Q: What chemical problem does this site pose?

A: The target, a cupin domain-containing protein from Bacillaceae, mixes acidic loops with hydrophobic patches. An antibody must accommodate the charges while fitting against the nonpolar surface. All structures and binding outcomes here are computed predictions, not experimental measurements.

Q: These are the sequences, numbered sequentially along each chain.

Target: MLYRIQDKGCSIKIFDLGGEVHETTRQYLVGNLGRPQELNHFQDDKLEIGITSYNEPNCEAPHYHTQAYEYQYIISGETEYIDIESGEEYSFYAGDFYVTPPGIRYAQRSKPGTTIFFIKSPPGDDKVVIEPSKEIETWMKKVNES

Starting antibody Fv: VH: EVQLQQSGPVLVKPGASVKISCKASGYMVNIFDMHWVRQSNGKSLEWIGRIDMGDGDTSYKHNFKDKASLTVDKSSSTAYMELHSLTSEDSAVYYCARQDFDYWGQGTTLTVSS VL: QAVVTQESALTTSPGETVTLTCRSSTGADLSRLVVNWVQEKPDHLFTGLIAGIDYRNPGVPARFSGSLIGDKAALTITGAQTEDEAIYFCALRDKWLDVFGGGTKLTVL

Modelled complex:
């Protein structure tokens, strides 16, 4: 049986980039989250699918995942990664598709206007944060410089 | 270096609410989660919940969902935990701890007594 | 609902290797979880040692290591020192929730 979102006299909104959230908006489309979400999503306990929008310059704490593969497609904008162990840098732009496998230690910085479609499997918080070196902190802060 | 400074000890009566603060400094505060943990006289640790210091997203242990409310003031790099409807069973030392529990605050003693 | 179980106490001597263990009452596959180890020294001085099973936090002595042994997470101290006398907690994260164990009191004679 095919599941369909029904329109009963109103528009069904699958993605809301203009919500009243901080500098970053994340909307889950598929998952089984342990907390309420503002918008409906399909329940699934094998993966998470969502869209992240960066409305301001953003960076994430350096980290790795213990189990999860994260597949990402850049809808718009650009995001940059640095592999913490090798120092190798990667830039991704609209139309790019990439994967971050478990165990890879990285930092990420994203420019405003960046929108990313992601798939994470398995779901859950399997992130292990790494204390950034001074060099990595400097790299992360450059997102504010353009 | 990394410093988590908590507010001082609190003595309140049953039924009251209290707000405990944790001021973070010495690192890029807004990219780490802050966790809250309590230690009772039985010496065990209970995880209460966490808050993303950058966007305010929270997760709670199920038995604390109605007991605790976590917030952040990004401009002062200060996390807050408000505890509601206190009973003597809530008497404990409450800690903030940075993501992955690597650095901890000094603790805030809460005594709920009539 | 999960109860995290640790040895209540262990005794070792300086220079010896000691292993502390941590497991879930649910029998969960710990390779699918995040495991954290925390040291409590006198006057409630807490410090995180190991994150995510085996990541040693910066500044933690190399004698501390984390691993999995069967259905248990393990903290191993290779060449214990007298200053390692402390209470050691593990915390297990399954998806979004952390649960602490009861703690192991390590005595170094």
């Amino acid at each position: 049986m095919l599941y369909r979102i029904q329109d009963k006299g109103c528009s069904i909104k699958i993605f809301d980039l203009g919500g009243e959230v901080h500098e970053t908006t994340r909307q889950y489309l598929v998952g089984n989250l342990g907390r309420p979400q503002e918008l409906n999503h399909f329940q699934d306990d094998k993966l998470e699918i969502g869209i992240t929008s960066y409305n301001e310059p953003n960076c994430e704490a350096p980290h790795y995942h213990t189990q999860a593969y994260e597949y990402q497609y850049i809808i718009s904008g650009e995001t940059e990664y640095i592999d913490i162990e090798s120092g190798e840098e990667y830039s991704f732009y609209a139309g790019d598709f990439y994967v971050t496998p478990p165990g890879i230690r990285y930092a990420q910085r994203s420019k405003p206007g960046t929108t990313i479609f992601f798939i994470k499997s398995p779901p859950g918080d399997d992130k292990v944060v790494i204390e950034p070196s001074k060099e990595i902190e400097t790299w992360m802060k450059k997102v504010n410089e353009s | 270096e990394v410093q988590l400074q908590q507010s001082g000890p609190v003595l309140v009566k049953p039924g009251a609410s209290v707000k405990i603060s944790c001021k973070a400094s010495g690192y890029m505060v807004n990219i780490f989660d802050m966790h809250w943990v309590r230690q009772s006289n039985g010496k065990s640790l209970e995880w209460i919940g966490r808050i993303d210091m950058g966007d305010g997203d929270t997760s709670y242990k199920h038995n604390f969902k109605d007991k605790a409310s976590l917030t952040v003031d990004k401009s002062s790099s200060t996390a807050y935990m408000e505890l509601h409807s206190l009973t003597s069973e809530d008497s404990a030392v409450y800690y903030c701890a940075r993501q992955d529990f690597d650095y901890w605050g000094q603790g805030t003693t809460l005594t709920v007594s009539s | 609902q999960a109860v995290v179980t640790q040895e209540s106490a262990l005794t070792t001597s300086p220079g010896e290797t000691v292993t502390l263990t941590c497991r879930s009452s649910t029998g969960a596959d710990l390779s699918r979880l995040v495991v954290n180890w925390v040291q409590e020294k006198p006057d409630h001085l807490f410090t995180g040692l190991i994150a995510g099973i085996d990541y040693r936090n910066p500044g933690v002595p190399a004698r501390f290591s984390g691993s999995l042994i069967g259905d248990k997470a393990a903290l191993t101290i290779t060449g214990a020192q007298t200053e390692d006398e402390a209470i050691y907690f593990c915390a297990l994260r399954d998806k979004w929730l952390d649960v602490f164990g009861g703690g192991t009191k390590l005595t170094v004679l």

What does heavy-chain G54D + D55Q do?

A: Neither original residue, both in CDR-H2, has a steady target contact. The candidate ranks about the same and is set aside. Gln55 meets target Thr25 and heavy-chain Arg50 pairs with target Asp125, but lost contacts elsewhere may offset this.

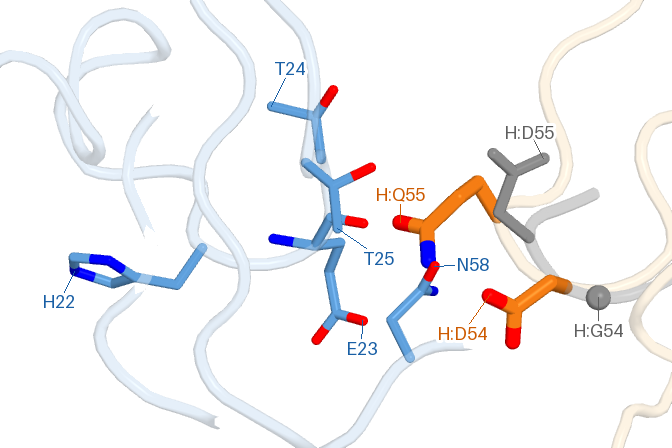
Heavy-chain G54D + D55Q near target Thr25 and Asn58, with old side chains gray, new ones orange and target residues blue. Each close-up shows one of several predicted models, with close polar atoms joined by dashes; a bond that most other predictions lack is treated as absent in the text.

Q: What about heavy-chain I31M + light-chain R93H?

A: Ile31 in CDR-H1 lies against target Cys59, Glu60 and Ala61. Arg93 in CDR-L3 forms a salt bridge with target Asp125 and a hydrogen bond to the Lys127 backbone. Predicted binding is far weaker. No reliable pose emerges, and this pairing cannot separate the two edits.

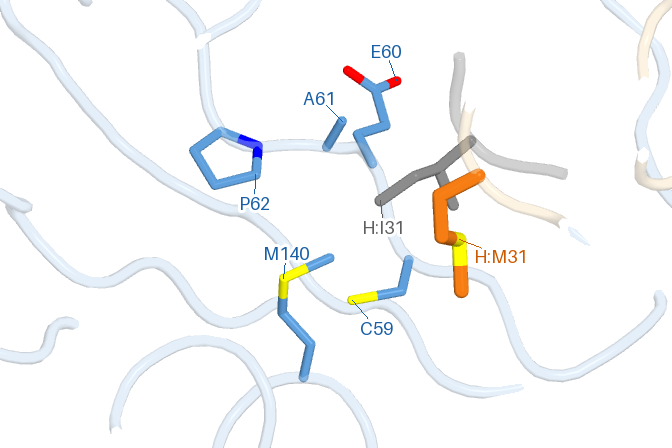
Heavy-chain I31M beside target Cys59, Glu60 and Ala61.

Q: And light-chain R32G + K95G?

A: Arg32 in CDR-L1 rests on target Gln67, while Lys95 in CDR-L3 touches target Gly124 and bonds backbone to backbone with Asp125. The pair is expected to enhance affinity and becomes the baseline. Gly32 hydrogen-bonds through its backbone to target Thr66, and Gly95 keeps the Asp125 bond. Shedding long side chains may help the loops settle, though neither edit can be credited alone.

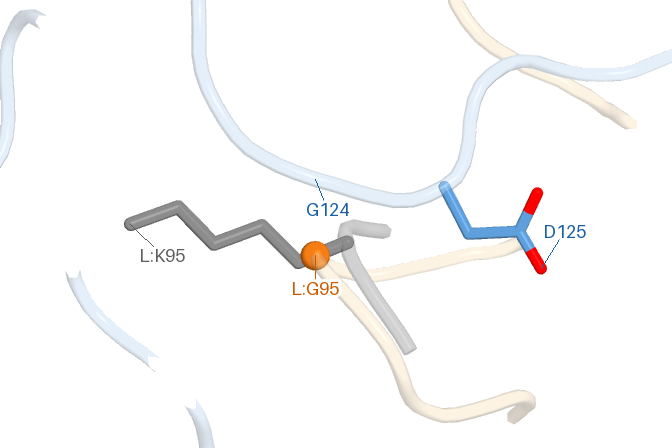
Light-chain K95G beside target Gly124 and Asp125.

Q: How does heavy-chain Q99V + light-chain A51W fare?

A: Gln99 in CDR-H3 contacts target Val129, and framework Ala51 grazes target Tyr64 and Val128. This candidate ranks far worse. Val99 stays on target Val129 and Trp51 reaches Val129 and Ile130, but heavy-chain Asp100 stops packing against Val129 and light-chain Tyr55 loses Val128. Crowding is plausible, although either edit could be responsible.

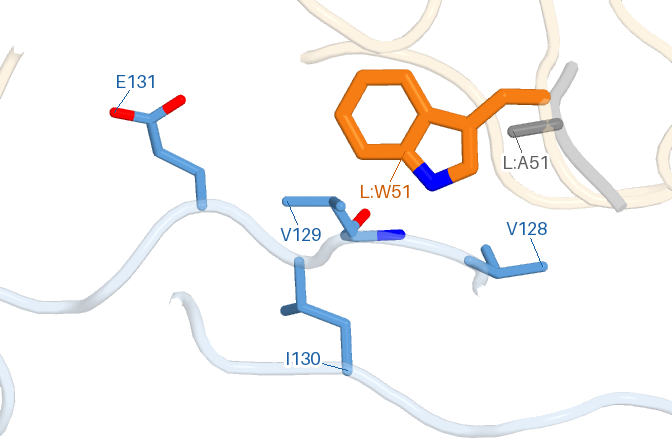
Light-chain A51W beside target Val128, Val129 and Ile130.

Q: What happens with light-chain G52S?

A: Gly52 in CDR-L2 only brushes target Val128. Serine is expected to reduce affinity sharply. It presses against Val128, while other binder residues lose packing against target Ala61, Val129 and Ile130, suggesting that even a small side chain disturbs the fit.

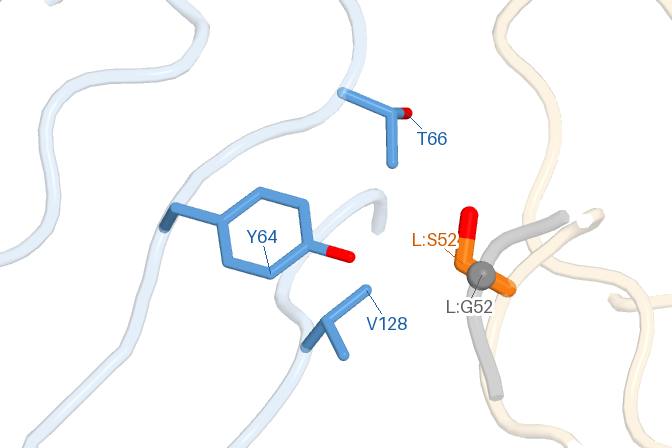
Light-chain G52S near target Tyr64, Thr66 and Val128.

Q: What of light-chain A51M + W96L?

A: Ala51 skims target Tyr64 and Val128. In the baseline, Trp96 of CDR-L3 covers target Tyr28, Leu33, Gly124 and Asp125 and hydrogen-bonds to Glu48. Predicted binding is much weaker. Met51 reaches target Val128 and Ile130 as light-chain Tyr55 again loses Val128, and Leu96 contacts only target Gly34. Both crowding and the missing ring could contribute.

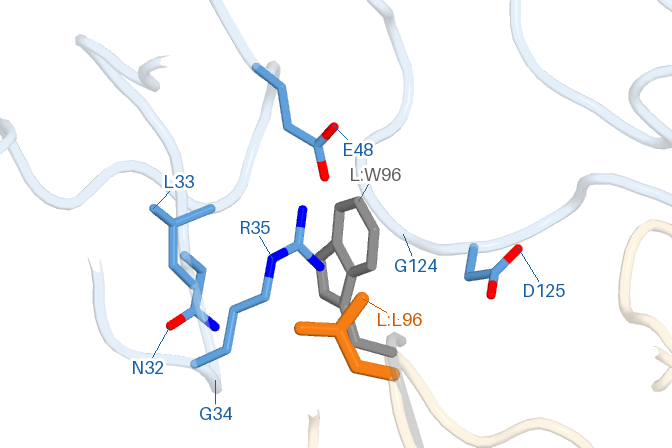
Light-chain W96L near target Leu33, Gly34 and Glu48.

Q: And heavy-chain D57Y + light-chain W96R?

A: Asp57 in CDR-H2 pairs with target Arg35, and Trp96 spans the patch around target Leu33 and Glu48. The combination ranks far worse. Tyr57 hydrogen-bonds to the target's Gly34 and Arg35 backbone, and heavy-chain Asp55 takes over the salt bridge. However, Arg96 merely grazes Arg35, and light-chain Arg93 loses its salt bridge with target Asp125. Those losses probably outweigh the gains, with neither edit isolated.

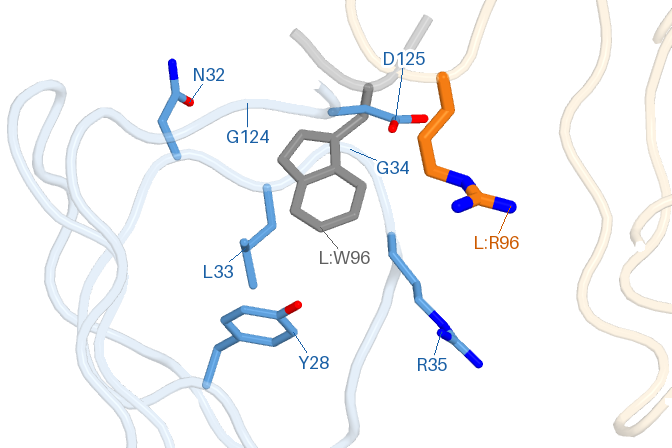
Light-chain W96R near target Leu33, Arg35 and Asp125.

Q: What does heavy-chain R98T do?

A: Arg98 in CDR-H3 forms a salt bridge with target Glu131. A large reduction in affinity is expected. Threonine makes no lasting target contact, presumably because it lacks both reach and charge.

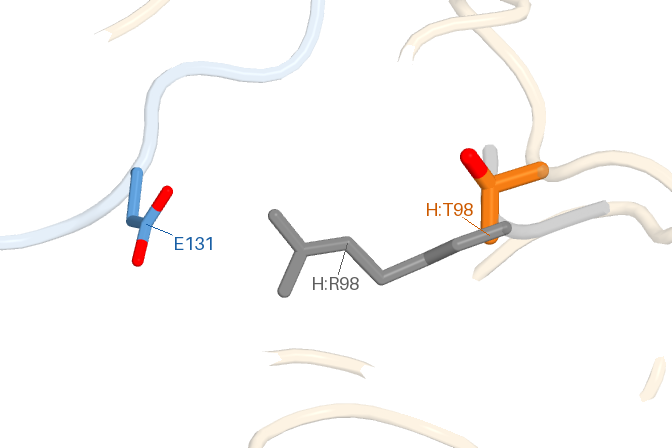
Heavy-chain R98T near target Glu131.

Q: How about light-chain D54E?

A: Asp54 in CDR-L2 lightly touches target Tyr64. Predicted binding is essentially unchanged, so the baseline stays. Glutamate has no steady contact, suggesting that the original touch contributes little.

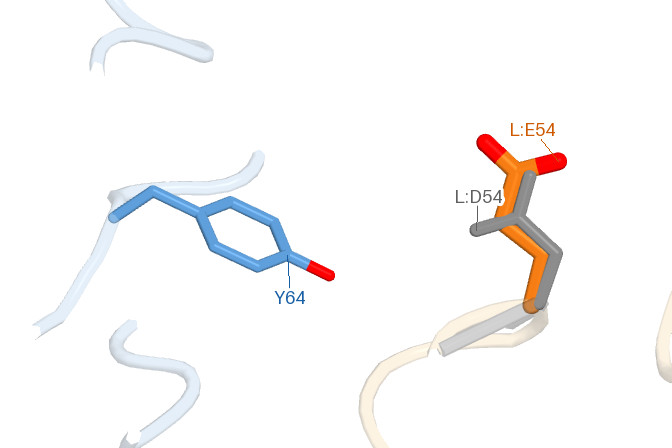
Light-chain D54E near target Tyr64.

Q: And light-chain G52F?

A: Here the glycine bordering target Val128 becomes an aromatic residue. The candidate ranks far worse and has no dependable pose. Together with serine, this suggests there is little room for a side chain.

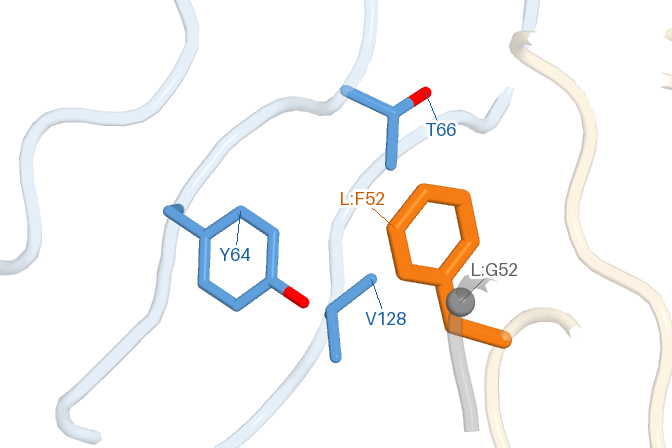
Light-chain G52F near target Tyr64, Thr66 and Val128.

Q: What about light-chain L33T?

A: This CDR-L1 leucine grazes target Thr66 and Gln67. The ranking hardly moves, and the edit is not kept. Threonine still brushes Thr66, so the position seems peripheral.

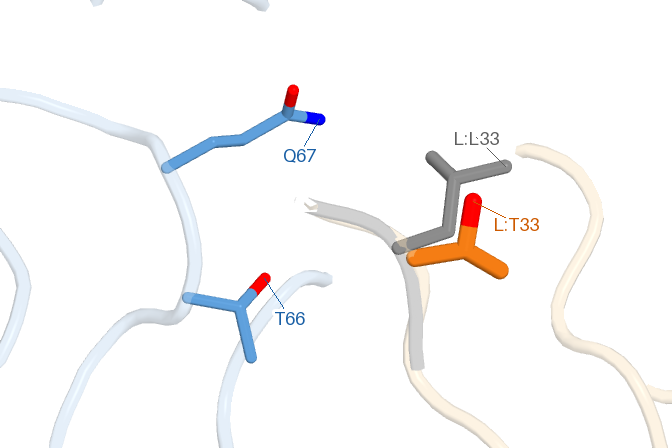
Light-chain L33T near target Thr66 and Gln67.

Q: How does heavy-chain R98K fare?

A: It replaces the arginine paired with target Glu131. Predicted binding is weaker, though less severely than with threonine. Lysine keeps the salt bridge, but heavy-chain Asp100 no longer packs against target Val129. Charge apparently supplies part of the benefit, and arginine's broader tip may position the loop better.

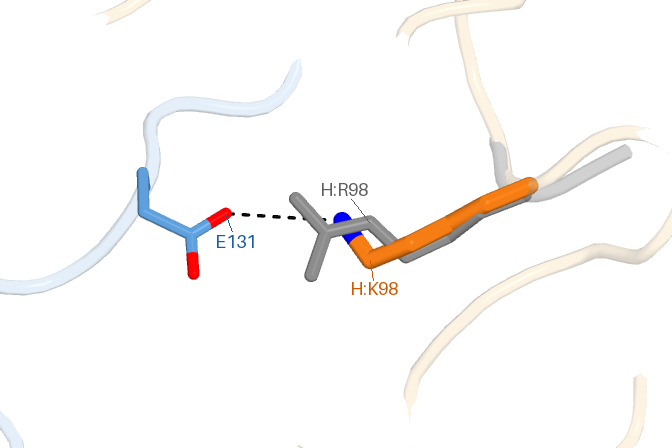
Heavy-chain R98K near target Glu131.

Q: What happens with light-chain R93S?

A: Arg93 lies against target Asp125 and pairs with its charge. Serine is expected to reduce affinity greatly. The pose becomes uncertain, so contacts offer no explanation, but a short neutral side chain cannot supply that salt bridge.

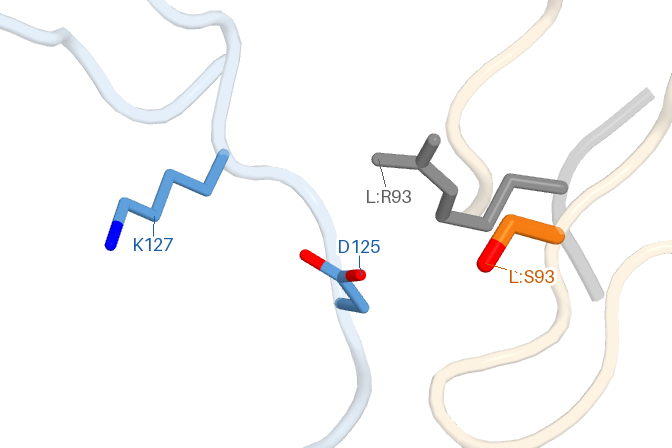
Light-chain R93S near target Asp125 and Lys127.

Q: And light-chain W96Y?

A: Trp96 contacts target Tyr28, Leu33, Gly124 and Asp125 and hydrogen-bonds to Glu48. Predicted binding is stronger, making this the baseline. Tyrosine gives up Tyr28 but keeps the rest and adds packing against Glu48. Its smaller ring and hydroxyl may fit this partly polar patch more closely.

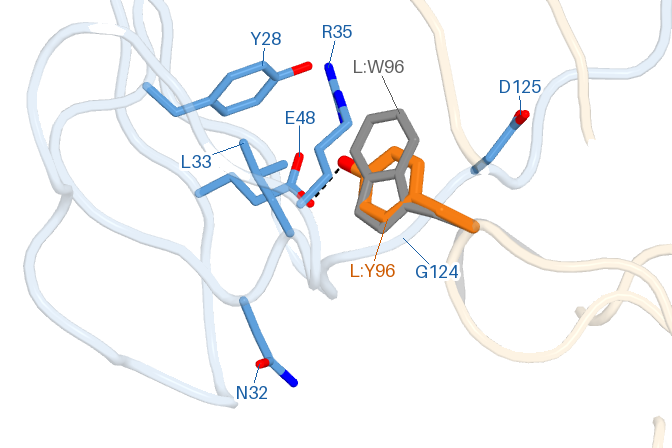
Light-chain W96Y among target Tyr28, Leu33, Glu48 and Asp125.

Q: What does light-chain Y96Q do?

A: Tyr96 sits against target Leu33, Glu48, Gly124 and Asp125, with a hydrogen bond to Glu48. Glutamine ranks worse. It only skims target Arg35, Glu48, Gly124 and Asp125 and loses the bond, suggesting that polarity cannot substitute for a ring.

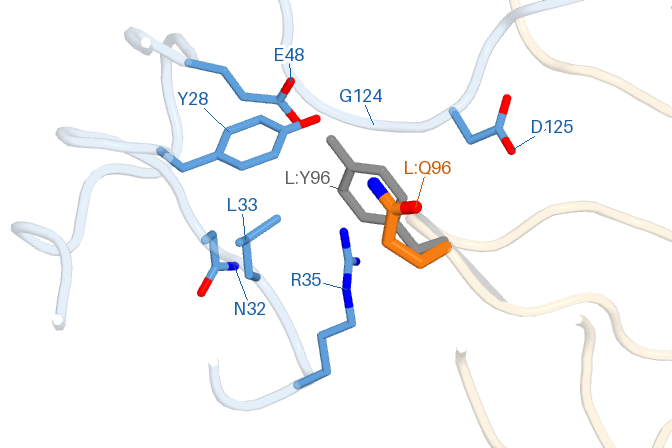
Light-chain Y96Q near target Arg35, Glu48, Gly124 and Asp125.

Q: And light-chain R93H by itself?

A: In the baseline, Arg93 forms its salt bridge with target Asp125. Predicted binding is far weaker with histidine. It offers Asp125 a hydrogen bond instead, and light-chain Gly95 loses its backbone bond there. A shorter, mostly neutral residue seems inadequate. This edit could account for the earlier drop alongside heavy-chain I31M, whose own effect remains unknown.

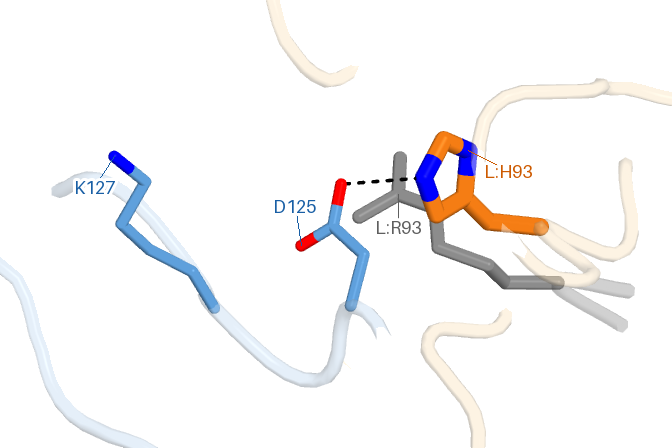
Light-chain R93H near target Asp125 and Lys127.

Q: Which design ranks best overall?

A: The one carrying light-chain R32G + K95G + W96Y. It ranks far better than the start, with a confidently predicted interface.

Its sequence: VH: EVQLQQSGPVLVKPGASVKISCKASGYMVNIFDMHWVRQSNGKSLEWIGRIDMGDGDTSYKHNFKDKASLTVDKSSSTAYMELHSLTSEDSAVYYCARQDFDYWGQGTTLTVSS VL: QAVVTQESALTTSPGETVTLTCRSSTGADLSGLVVNWVQEKPDHLFTGLIAGIDYRNPGVPARFSGSLIGDKAALTITGAQTEDEAIYFCALRDGYLDVFGGGTKLTVL

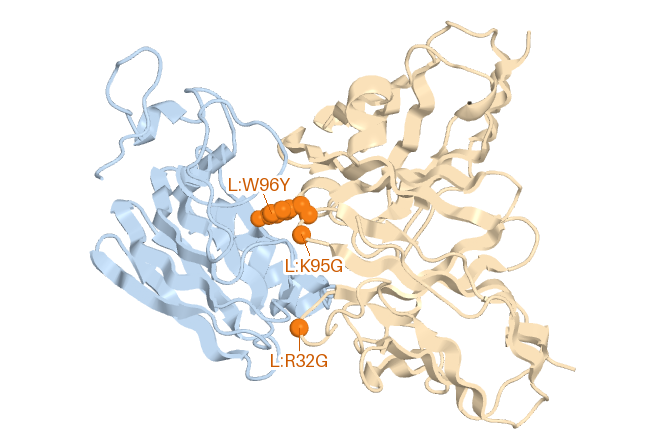
The final complex, with the target pale blue, the binder pale orange and side chains that differ from the start as orange spheres.

Q: What does this target want from a binder?

A: The predictions favor arginine at light-chain 93 for target Asp125 and at heavy-chain 98 for target Glu131. Light-chain 96 prefers an aromatic ring that can hydrogen-bond to target Glu48, with tyrosine ahead of tryptophan. Glycine suits light-chain 52 and, as a pair, light-chain 32 and 95.

Heavy-chain Met28 and Phe32 and light-chain Tyr55 supply further modelled packing, though none is varied here. The predictions argue against replacing either arginine, removing the ring at light-chain 96, or adding bulk beside target Val128 at light-chain 52 and, less certainly, 51.